User: The target is a putative quinol monooxygenase from Phaeobacter, and the binder is a nanobody.

Target sequence: MQEAIIVTIKPIRETREAIISMLKEMIRKTQDFPGCLTARFLDSQDRKELVIFQVWDSSEALEAYLTWRAERGDFMQINDYIEEEQVFRTYSVLV

Starting nanobody: QVQLQESGGGLVQAGGSLRLSCAASGSTLVPISMDWDRQAPGKQRELVATIKNRNRTKYADSVKGRFTISRDNAKNTVYLQMNSLKPEDTAVYYCNAKVQDFRNVPTRYWGQGTQVTVSS

Co-folded model of the target and the binder:
């Protein structure tokens, strides 16, 4: 069953461009990770919120990807650039 | 799964100091906060100190100015420096972590607790 993940980030104003540049590079690599069907990186209209939206062909593929990111320390690195901790939410894809 | 191990508790005279440590092991997902809580006999557990990303801290009024929470991310360890201890600080101190699990709502993990006893 396909699974989606939405990650919401509130960037620190002073380093907003740095985290955007970092996440663009990371998401480009995500698009090539085994089982990734879609990975998009979105900015809110008021520029106060960043959203990562991804669809995976299985929950196992998503878990492998997230484990790989966690073991690299990528989530800890991101936490230095954000106001509050990242918010993760997973969903089963219905259509 | 996250496991937390406290150390550094003990008996100390009033006015003294102790430093508690809490080492985290197991899955190192995205921590939201690391907290110290305490529970004295017959009392409700209370939050003592919390530390979030970028070393944002918060303290109970009863310990503000005397206690300092800190962390060492390289060692996955959180500390509570307790100065100017008073008999009313006597309690079991619990380390706990709120962790974002990718599949579930955030989950809180607790250590076993360490006894701090302050004699007059």
């Amino acid at each position: 069953m396909q699974e989606a993940i939405i990650v919401t980030i509130k960037p620190i104003r002073e380093t907003r461009e740095a985290i955007i540049s970092m996440l663009k590079e990371m998401i480009r690599k995500t698009q090539d990770f085994p089982g990734c069907l879609t990975a998009r990186f979105l900015d809110s209209q008021d520029r106060k919120e960043l959203v990562i939206f991804q669809v995976w062909d299985s929950s196992e593929a998503l878990e492998a990807y997230l484990t790989w990111r966690a073991e690299r320390g990528d989530f800890m690195q991101i936490n230095d650039y954000i106001e509050e901790e990242q918010v993760f939410r997973t969903y089963s894809v219905l259509v | 799964q996250v496991q937390l191990q406290e150390s550094g508790g003990g008996l100390v005279q009033a006015g003294g100091s102790l430093r508690l440590s809490c080492a985290a092991s197991g899955s190192t997902l995205v921590p939201i906060s690391m907290d110290w809580d305490r529970q004295a006999p017959g009392k409700q557990r209370e939050l003592v100190a919390t530390i979030k990303n970028r070393n944002r801290t918060k303290y109970a009024d009863s310990v503000k100015g005397r206690f300092t929470i800190s962390r060492d991310n390289a060692k996955n360890t959180v500390y509570l420096q307790m100065n100017s201890l008073k008999p009313e600080d006597t309690a079991v101190y619990y380390c706990n972590a709120k962790v974002q699990d990718f599949r579930n709502v955030p989950t809180r993990y607790w250590g076993q607790g360490t006894q701090v006893t302050v004699s007059s």

What is the site like?

Expert: It combines hydrophobic target residues, including Leu66, Phe75 and Met76 on helices and Phe88 on a strand, with an acidic loop from Glu83 to Glu85. Numbering runs sequentially along each chain, without an antibody scheme. All structures and outcomes here are computed, not measured.

User: What would you expect the binder swaps Lys52 to Thr, Asn53 to Ser and Phe102 to Tyr to do to binding?

Expert: Probably weaken it. In CDR2, Lys52 only grazes target Glu85, but Asn53 hydrogen-bonds to the target backbone at Asn79 and Ile82. In CDR3, Phe102 rests against target Leu66. Serine may be too short and tyrosine too polar, though the mutant has no reliable pose to check.

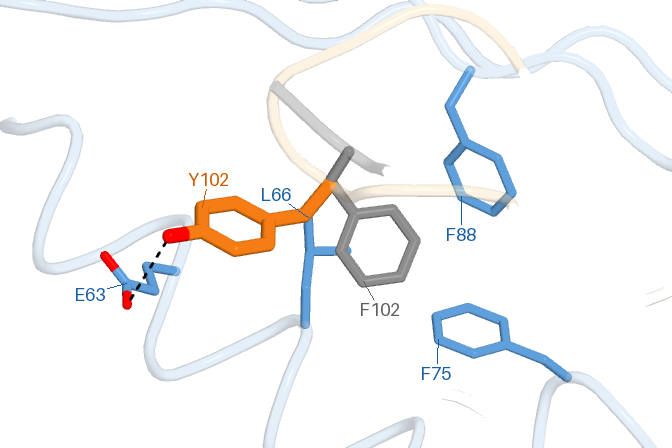
Binder Phe102 to Tyr, with the old side chain gray, the new one orange, and target Glu63, Leu66, Phe75 and Phe88 blue. Here and below, any dashes link polar atoms that lie close in one sampled model; the description keeps to bonds found in a majority of the models.

User: Do Thr28 to Ile, Ile32 to Asn and Asn53 to Ser damage the interface?

Expert: Yes, predicted binding suffers. In CDR1, Thr28 brushes target Ala70 and Ile32 lies against target Glu85. The new contacts are uncertain, but serine at 53 is again a suspect.

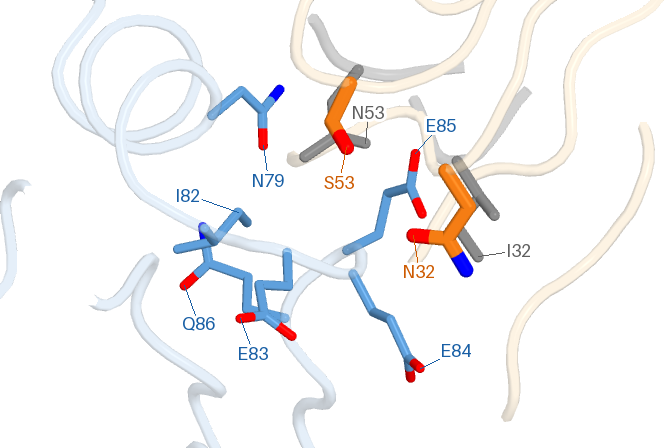
Binder Asn53 to Ser and Ile32 to Asn, near target Asn79, Ile82 and Glu85.

User: Is the mutant with Ile32 to Lys and Arg103 to Pro stronger than the parent sequence?

Expert: No, it is predicted to be weaker, and cannot be placed confidently. Lysine replaces the isoleucine against target Glu85. Arg103 hardly reaches target Thr90, but proline could distort CDR3.

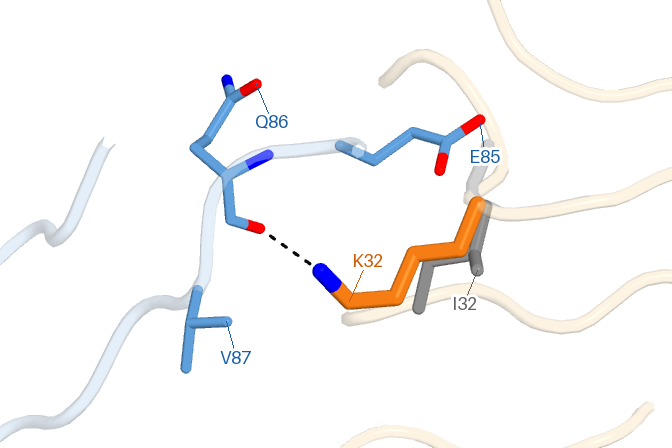
Binder Ile32 to Lys, beside target Glu85, Gln86 and Val87.

User: Give me a call on Asn53 to Trp with Arg54 to His: keep, cut, or indifferent?

Expert: Cut; modelled binding worsens. Both original residues hydrogen-bond to the target backbone, and Arg54 forms a salt bridge with target Glu83. No clear pose emerges, but tryptophan may crowd the loop, and mostly neutral histidine would probably lose the bridge.

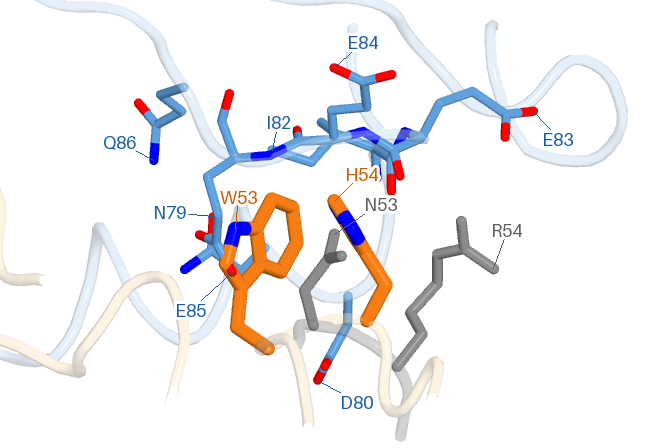
Binder Asn53 to Trp and Arg54 to His, overlaid on the parent pose near target Asn79, Ile82 and Glu83.

User: How does binding shift, if at all, with Thr28 to Ile, Leu29 to Phe and Pro31 to Ile?

Expert: It shifts sharply upward in the prediction, making this the parent sequence. Leu29 has no stable contact, whereas Phe29 nestles against target Leu66, Ala70 and Phe75. Ile28 gains target Met76, and Ile31 retains proline's contact with it. Burying this hydrophobic surface plausibly drives the gain, though no swap is isolated.

Elsewhere, binder Ser27 and Asn73 gain hydrogen bonds to target Glu71 and Asp80, respectively, while binder Asn53 loses those to Asn79 and Ile82.

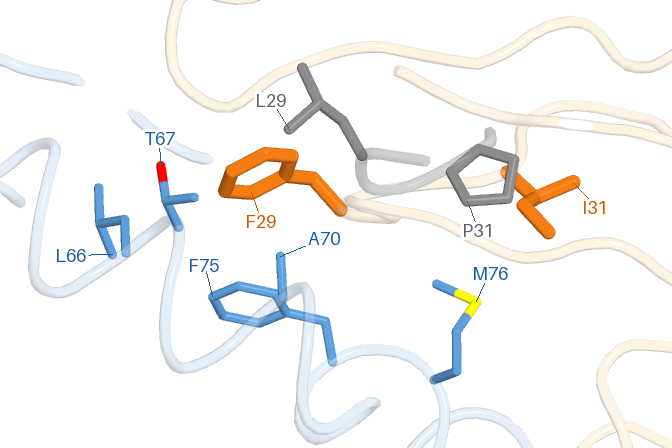
Binder Leu29 to Phe and Pro31 to Ile, with target Leu66, Ala70, Phe75 and Met76.

User: What should Phe29 to Leu with Asn104 to Gly do to binding?

Expert: Probably weaken it greatly, leaving no dependable pose. The swaps remove the ring against target Leu66, Ala70 and Phe75, and the side chain that hydrogen-bonds to target Phe88's backbone. Either loss could matter.

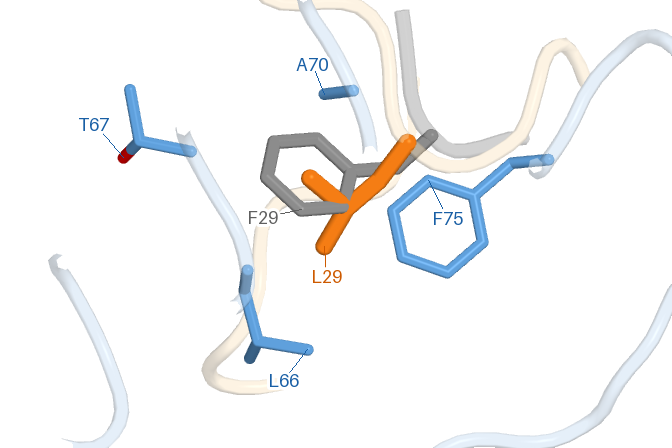
Binder Phe29 to Leu, with target Leu66, Ala70 and Phe75.

User: Do Phe29 to Tyr and Arg54 to Tyr damage the interface?

Expert: Yes, predicted binding suffers badly. Tyr29 keeps the same hydrophobic partners. Tyr54 hydrogen-bonds to the target backbone at Glu84 and Glu85 but lacks the salt bridge to Glu83. The cost may be that lost charge, a buried hydroxyl at 29, or both.

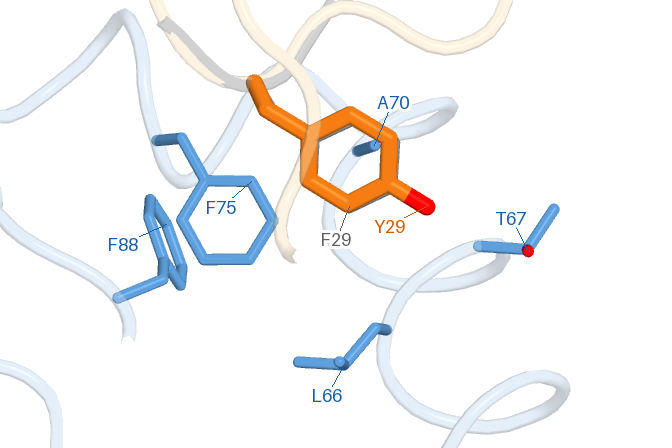
Binder Phe29 to Tyr, with target Leu66, Ala70, Phe75 and Phe88.

User: Do Asn53 to Ser, Arg54 to Gly and Asn104 to Arg make a stronger binder than the parent sequence?

Expert: No, a far weaker one is predicted. The original residues hydrogen-bond to the target backbone at Glu83 and Phe88 and pair with Glu83's charge. The mutant's placement is unclear, but both CDR2 and CDR3 may lose anchors.

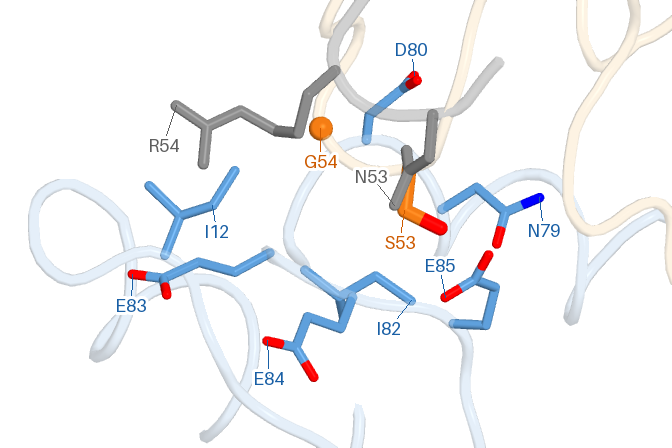
Binder Asn53 to Ser and Arg54 to Gly, near target Ile12, Glu83 and Glu84.

User: Asn53 to Ser with Phe102 to Met: keep, cut, or indifferent?

Expert: Cut; computed binding worsens greatly, with no settled pose. In the parent sequence, Phe102 sits among target Glu63, Leu66, Phe88 and Thr90. Flexible methionine may fill that space poorly, and serine may miss Asn53's bond to the target backbone.

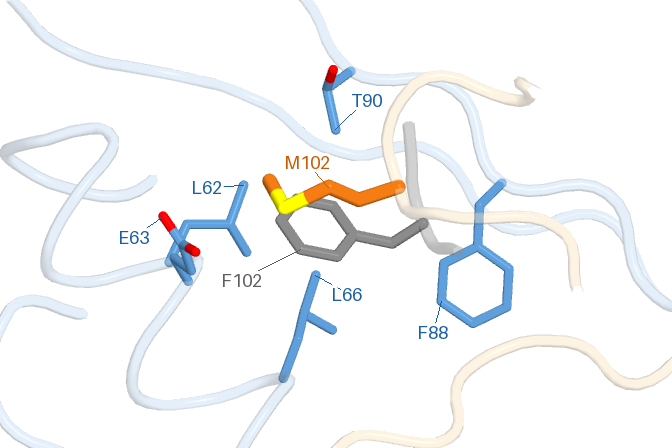
Binder Phe102 to Met, among target Glu63, Leu66, Phe88 and Thr90.

User: How does binding shift, if at all, with Ile31 to Met, Arg54 to Trp and Phe102 to Arg?

Expert: Steeply downward, by prediction. Whether Met31 keeps isoleucine's contact with target Met76 is unresolved. Tryptophan cannot form the bridge to target Glu83, and arginine would likely bring charge against hydrophobic target Leu66 and Phe88.

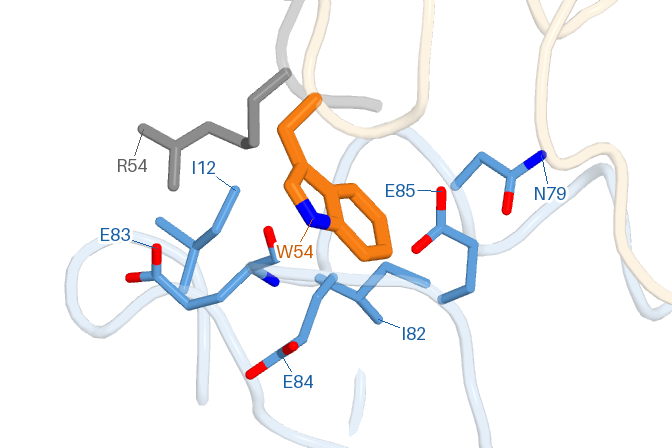
Binder Arg54 to Trp, overlaid on the parent pose near target Ile12 and Glu83.

User: What would you expect from Ser27 to Arg with Asn53 to His?

Expert: Stronger predicted binding, so this becomes the parent sequence. Arg27 trades serine's hydrogen bond with target Glu71 for a salt bridge to Glu63 and a hydrogen bond to Thr67. His53 lies against target Asn79, Ile82, Glu84 and Glu85, bonding to the backbone of Ile82 instead of Glu83. Charge pairing and broader packing may both contribute.

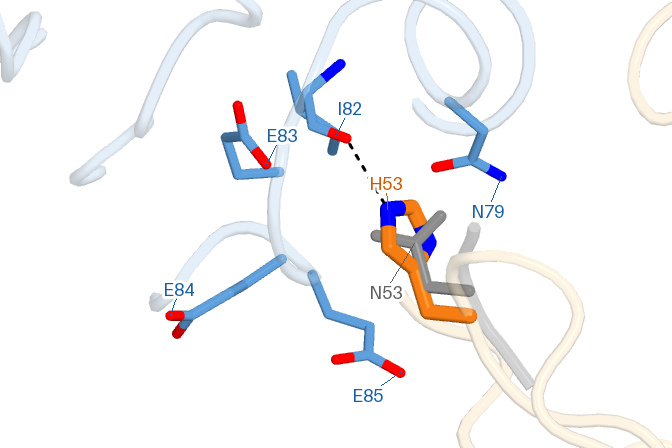
Binder Asn53 to His, with target Asn79, Ile82, Glu84 and Glu85.

User: Do Val30 to His and Arg103 to Leu damage the interface?

Expert: Yes, modelled binding suffers severely, and the pose becomes uncertain. Val30 fits against target Glu85 and Phe88, where histidine may be too large. Arg103 now has a salt bridge to target Glu3 and a hydrogen bond to Thr90, which leucine cannot supply.

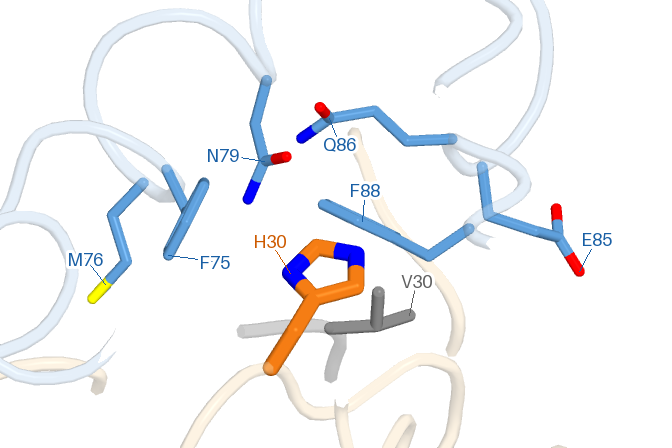
Binder Val30 to His, near target Phe75, Glu85 and Phe88.

User: Is the mutant with Gly26 to Ser, Phe102 to Ser and Arg103 to Asn stronger than the parent sequence?

Expert: No, it is predicted to be much weaker, with no trustworthy pose. Gly26 only skims target Ala70 and Glu71, so the likelier causes are losing the ring against target Leu66 and Phe88 and the charge facing Glu3.

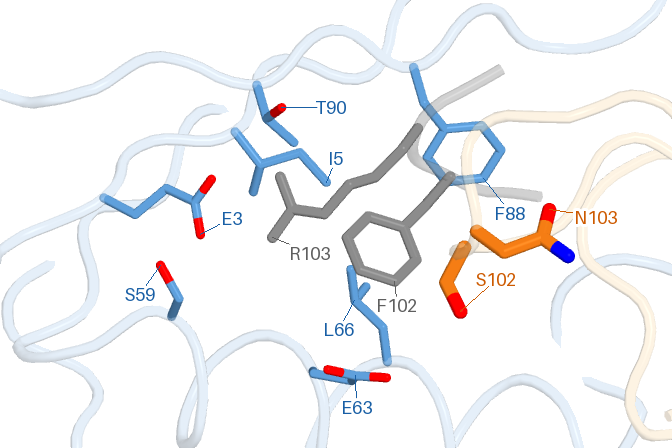
Binder Phe102 to Ser and Arg103 to Asn, overlaid on the parent pose near target Glu3, Leu66, Phe88 and Thr90.

User: Ile28 to Val, Ile31 to Met and Arg103 to Lys: keep, cut, or indifferent?

Expert: Cut; predicted binding falls sharply. Val28 and Met31 still touch target Met76, but Lys103 holds neither Glu3 nor Thr90, and binder Phe29 loses contact with target Phe88. Arginine's reach and hydrogen-bonding geometry may matter beyond its charge.

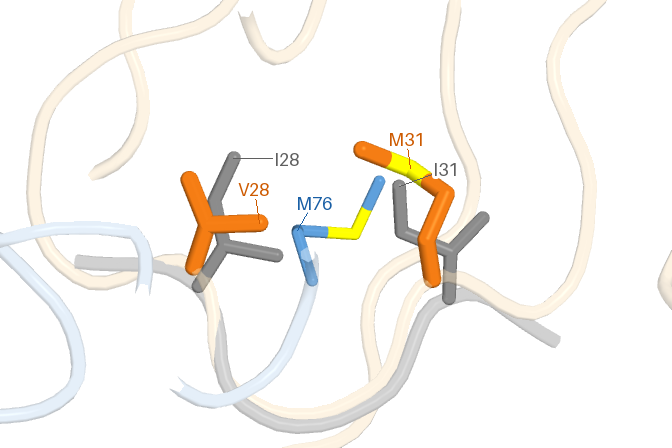
Binder Ile28 to Val and Ile31 to Met, beside target Met76.

User: How does binding shift, if at all, with Arg27 to Tyr and Arg54 to Tyr?

Expert: Far downward in the model. Tyr27 merely grazes target Thr67, while Tyr54 lies along the acidic loop. The binder moves, and its Ile28 leaves target Met76. The new packing apparently cannot replace the salt bridges to target Glu63 and Glu83, even with a new one from binder Arg71 to target Asp80.

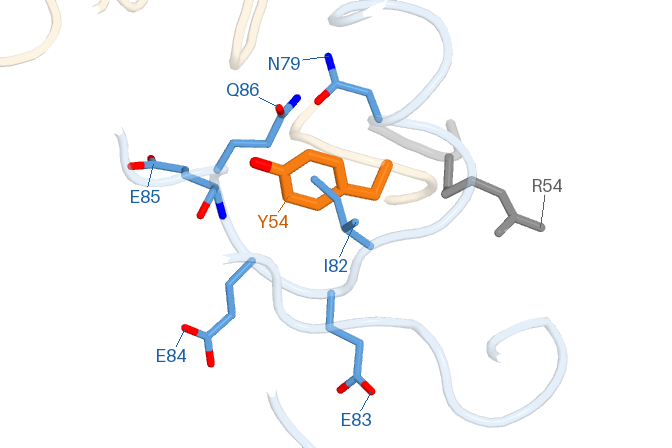
Binder Arg54 to Tyr near target Ile82 through Glu85, with the parent overlaid on the mutant's pose.

User: What should Val30 to Leu with Ile32 to Leu do to binding?

Expert: Probably weaken it greatly. Leu30 keeps target Phe88 but exchanges Glu85 for Phe75, while Leu32 meets Glu85 more fully. The binder repositions, its Arg27 losing target Thr67 and its Ile28 losing target Met76. The altered shapes may push CDR1 out of place.

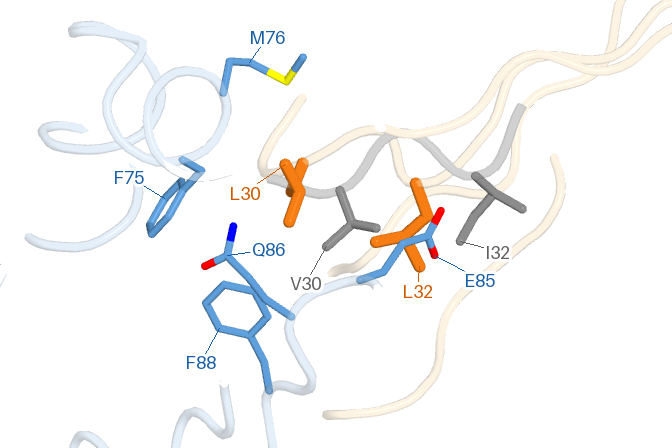
Binder Val30 to Leu and Ile32 to Leu, with target Phe75, Glu85 and Phe88.

User: Do Val30 to Tyr and Arg54 to Lys damage the interface?

Expert: Yes, binding is expected to suffer heavily. No convincing pose emerges, but tyrosine may overfill valine's space by target Glu85 and Phe88, and lysine may pair less well with target Glu83.

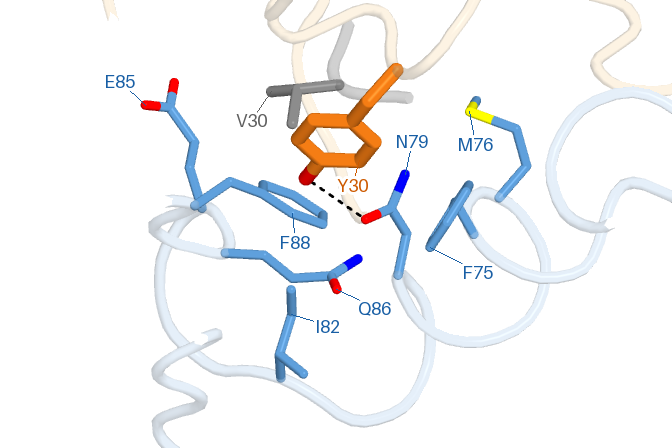
Binder Val30 to Tyr, near target Phe75, Glu85 and Phe88.

User: Is the mutant with Gln100 to Arg and Pro106 to Glu stronger than the parent sequence?

Expert: Yes, it is predicted to be stronger, and both swaps carry forward. Neither CDR3 position touches the target consistently before or after, so the contacts do not explain the gain.

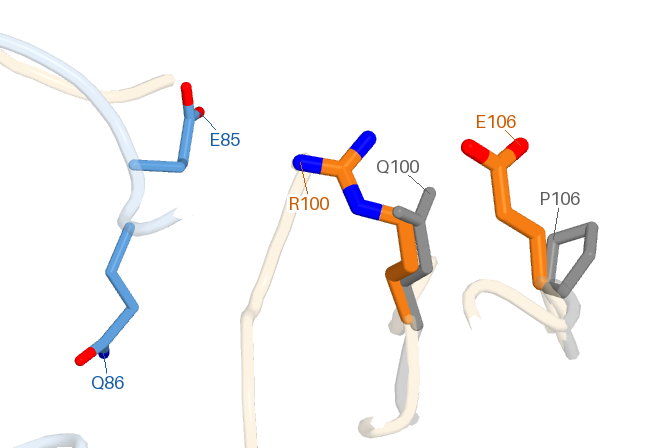
Binder Gln100 to Arg and Pro106 to Glu, with target Glu85 and Gln86.

User: Which design comes out best?

Expert: The one combining Ser27 to Arg, Thr28 to Ile, Leu29 to Phe, Pro31 to Ile, Asn53 to His, Gln100 to Arg and Pro106 to Glu. Its interface is confidently modelled, and its predicted binding far exceeds the starting nanobody's.

Final sequence: QVQLQESGGGLVQAGGSLRLSCAASGRIFVIISMDWDRQAPGKQRELVATIKHRNRTKYADSVKGRFTISRDNAKNTVYLQMNSLKPEDTAVYYCNAKVRDFRNVETRYWGQGTQVTVSS

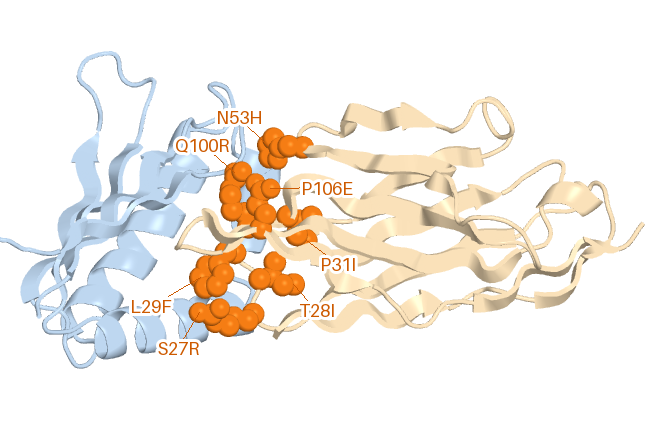
The final complex, with the target pale blue, the binder pale orange and side chains changed from the start as orange spheres.

User: What does this target want from a binder?

Expert: The predictions favor a hydrophobic center: binder Phe29 and Phe102 against target Leu66 and Phe88, Ile28 and Ile31 against target Met76, and compact Val30 by target Glu85 and Phe88. Around it, they favor binder Arg27, Arg54 and Arg103 paired with target Glu63, Glu83 and Glu3, respectively. Binder His53 and Asn104 hydrogen-bond to the target backbone, and framework Asn73 to target Asp80.

They disfavor enlarging binder Val30, putting serine or tryptophan at 53, and replacing those phenylalanines or arginines, even conservatively. Since every mutant combines swaps, each preference remains an inference.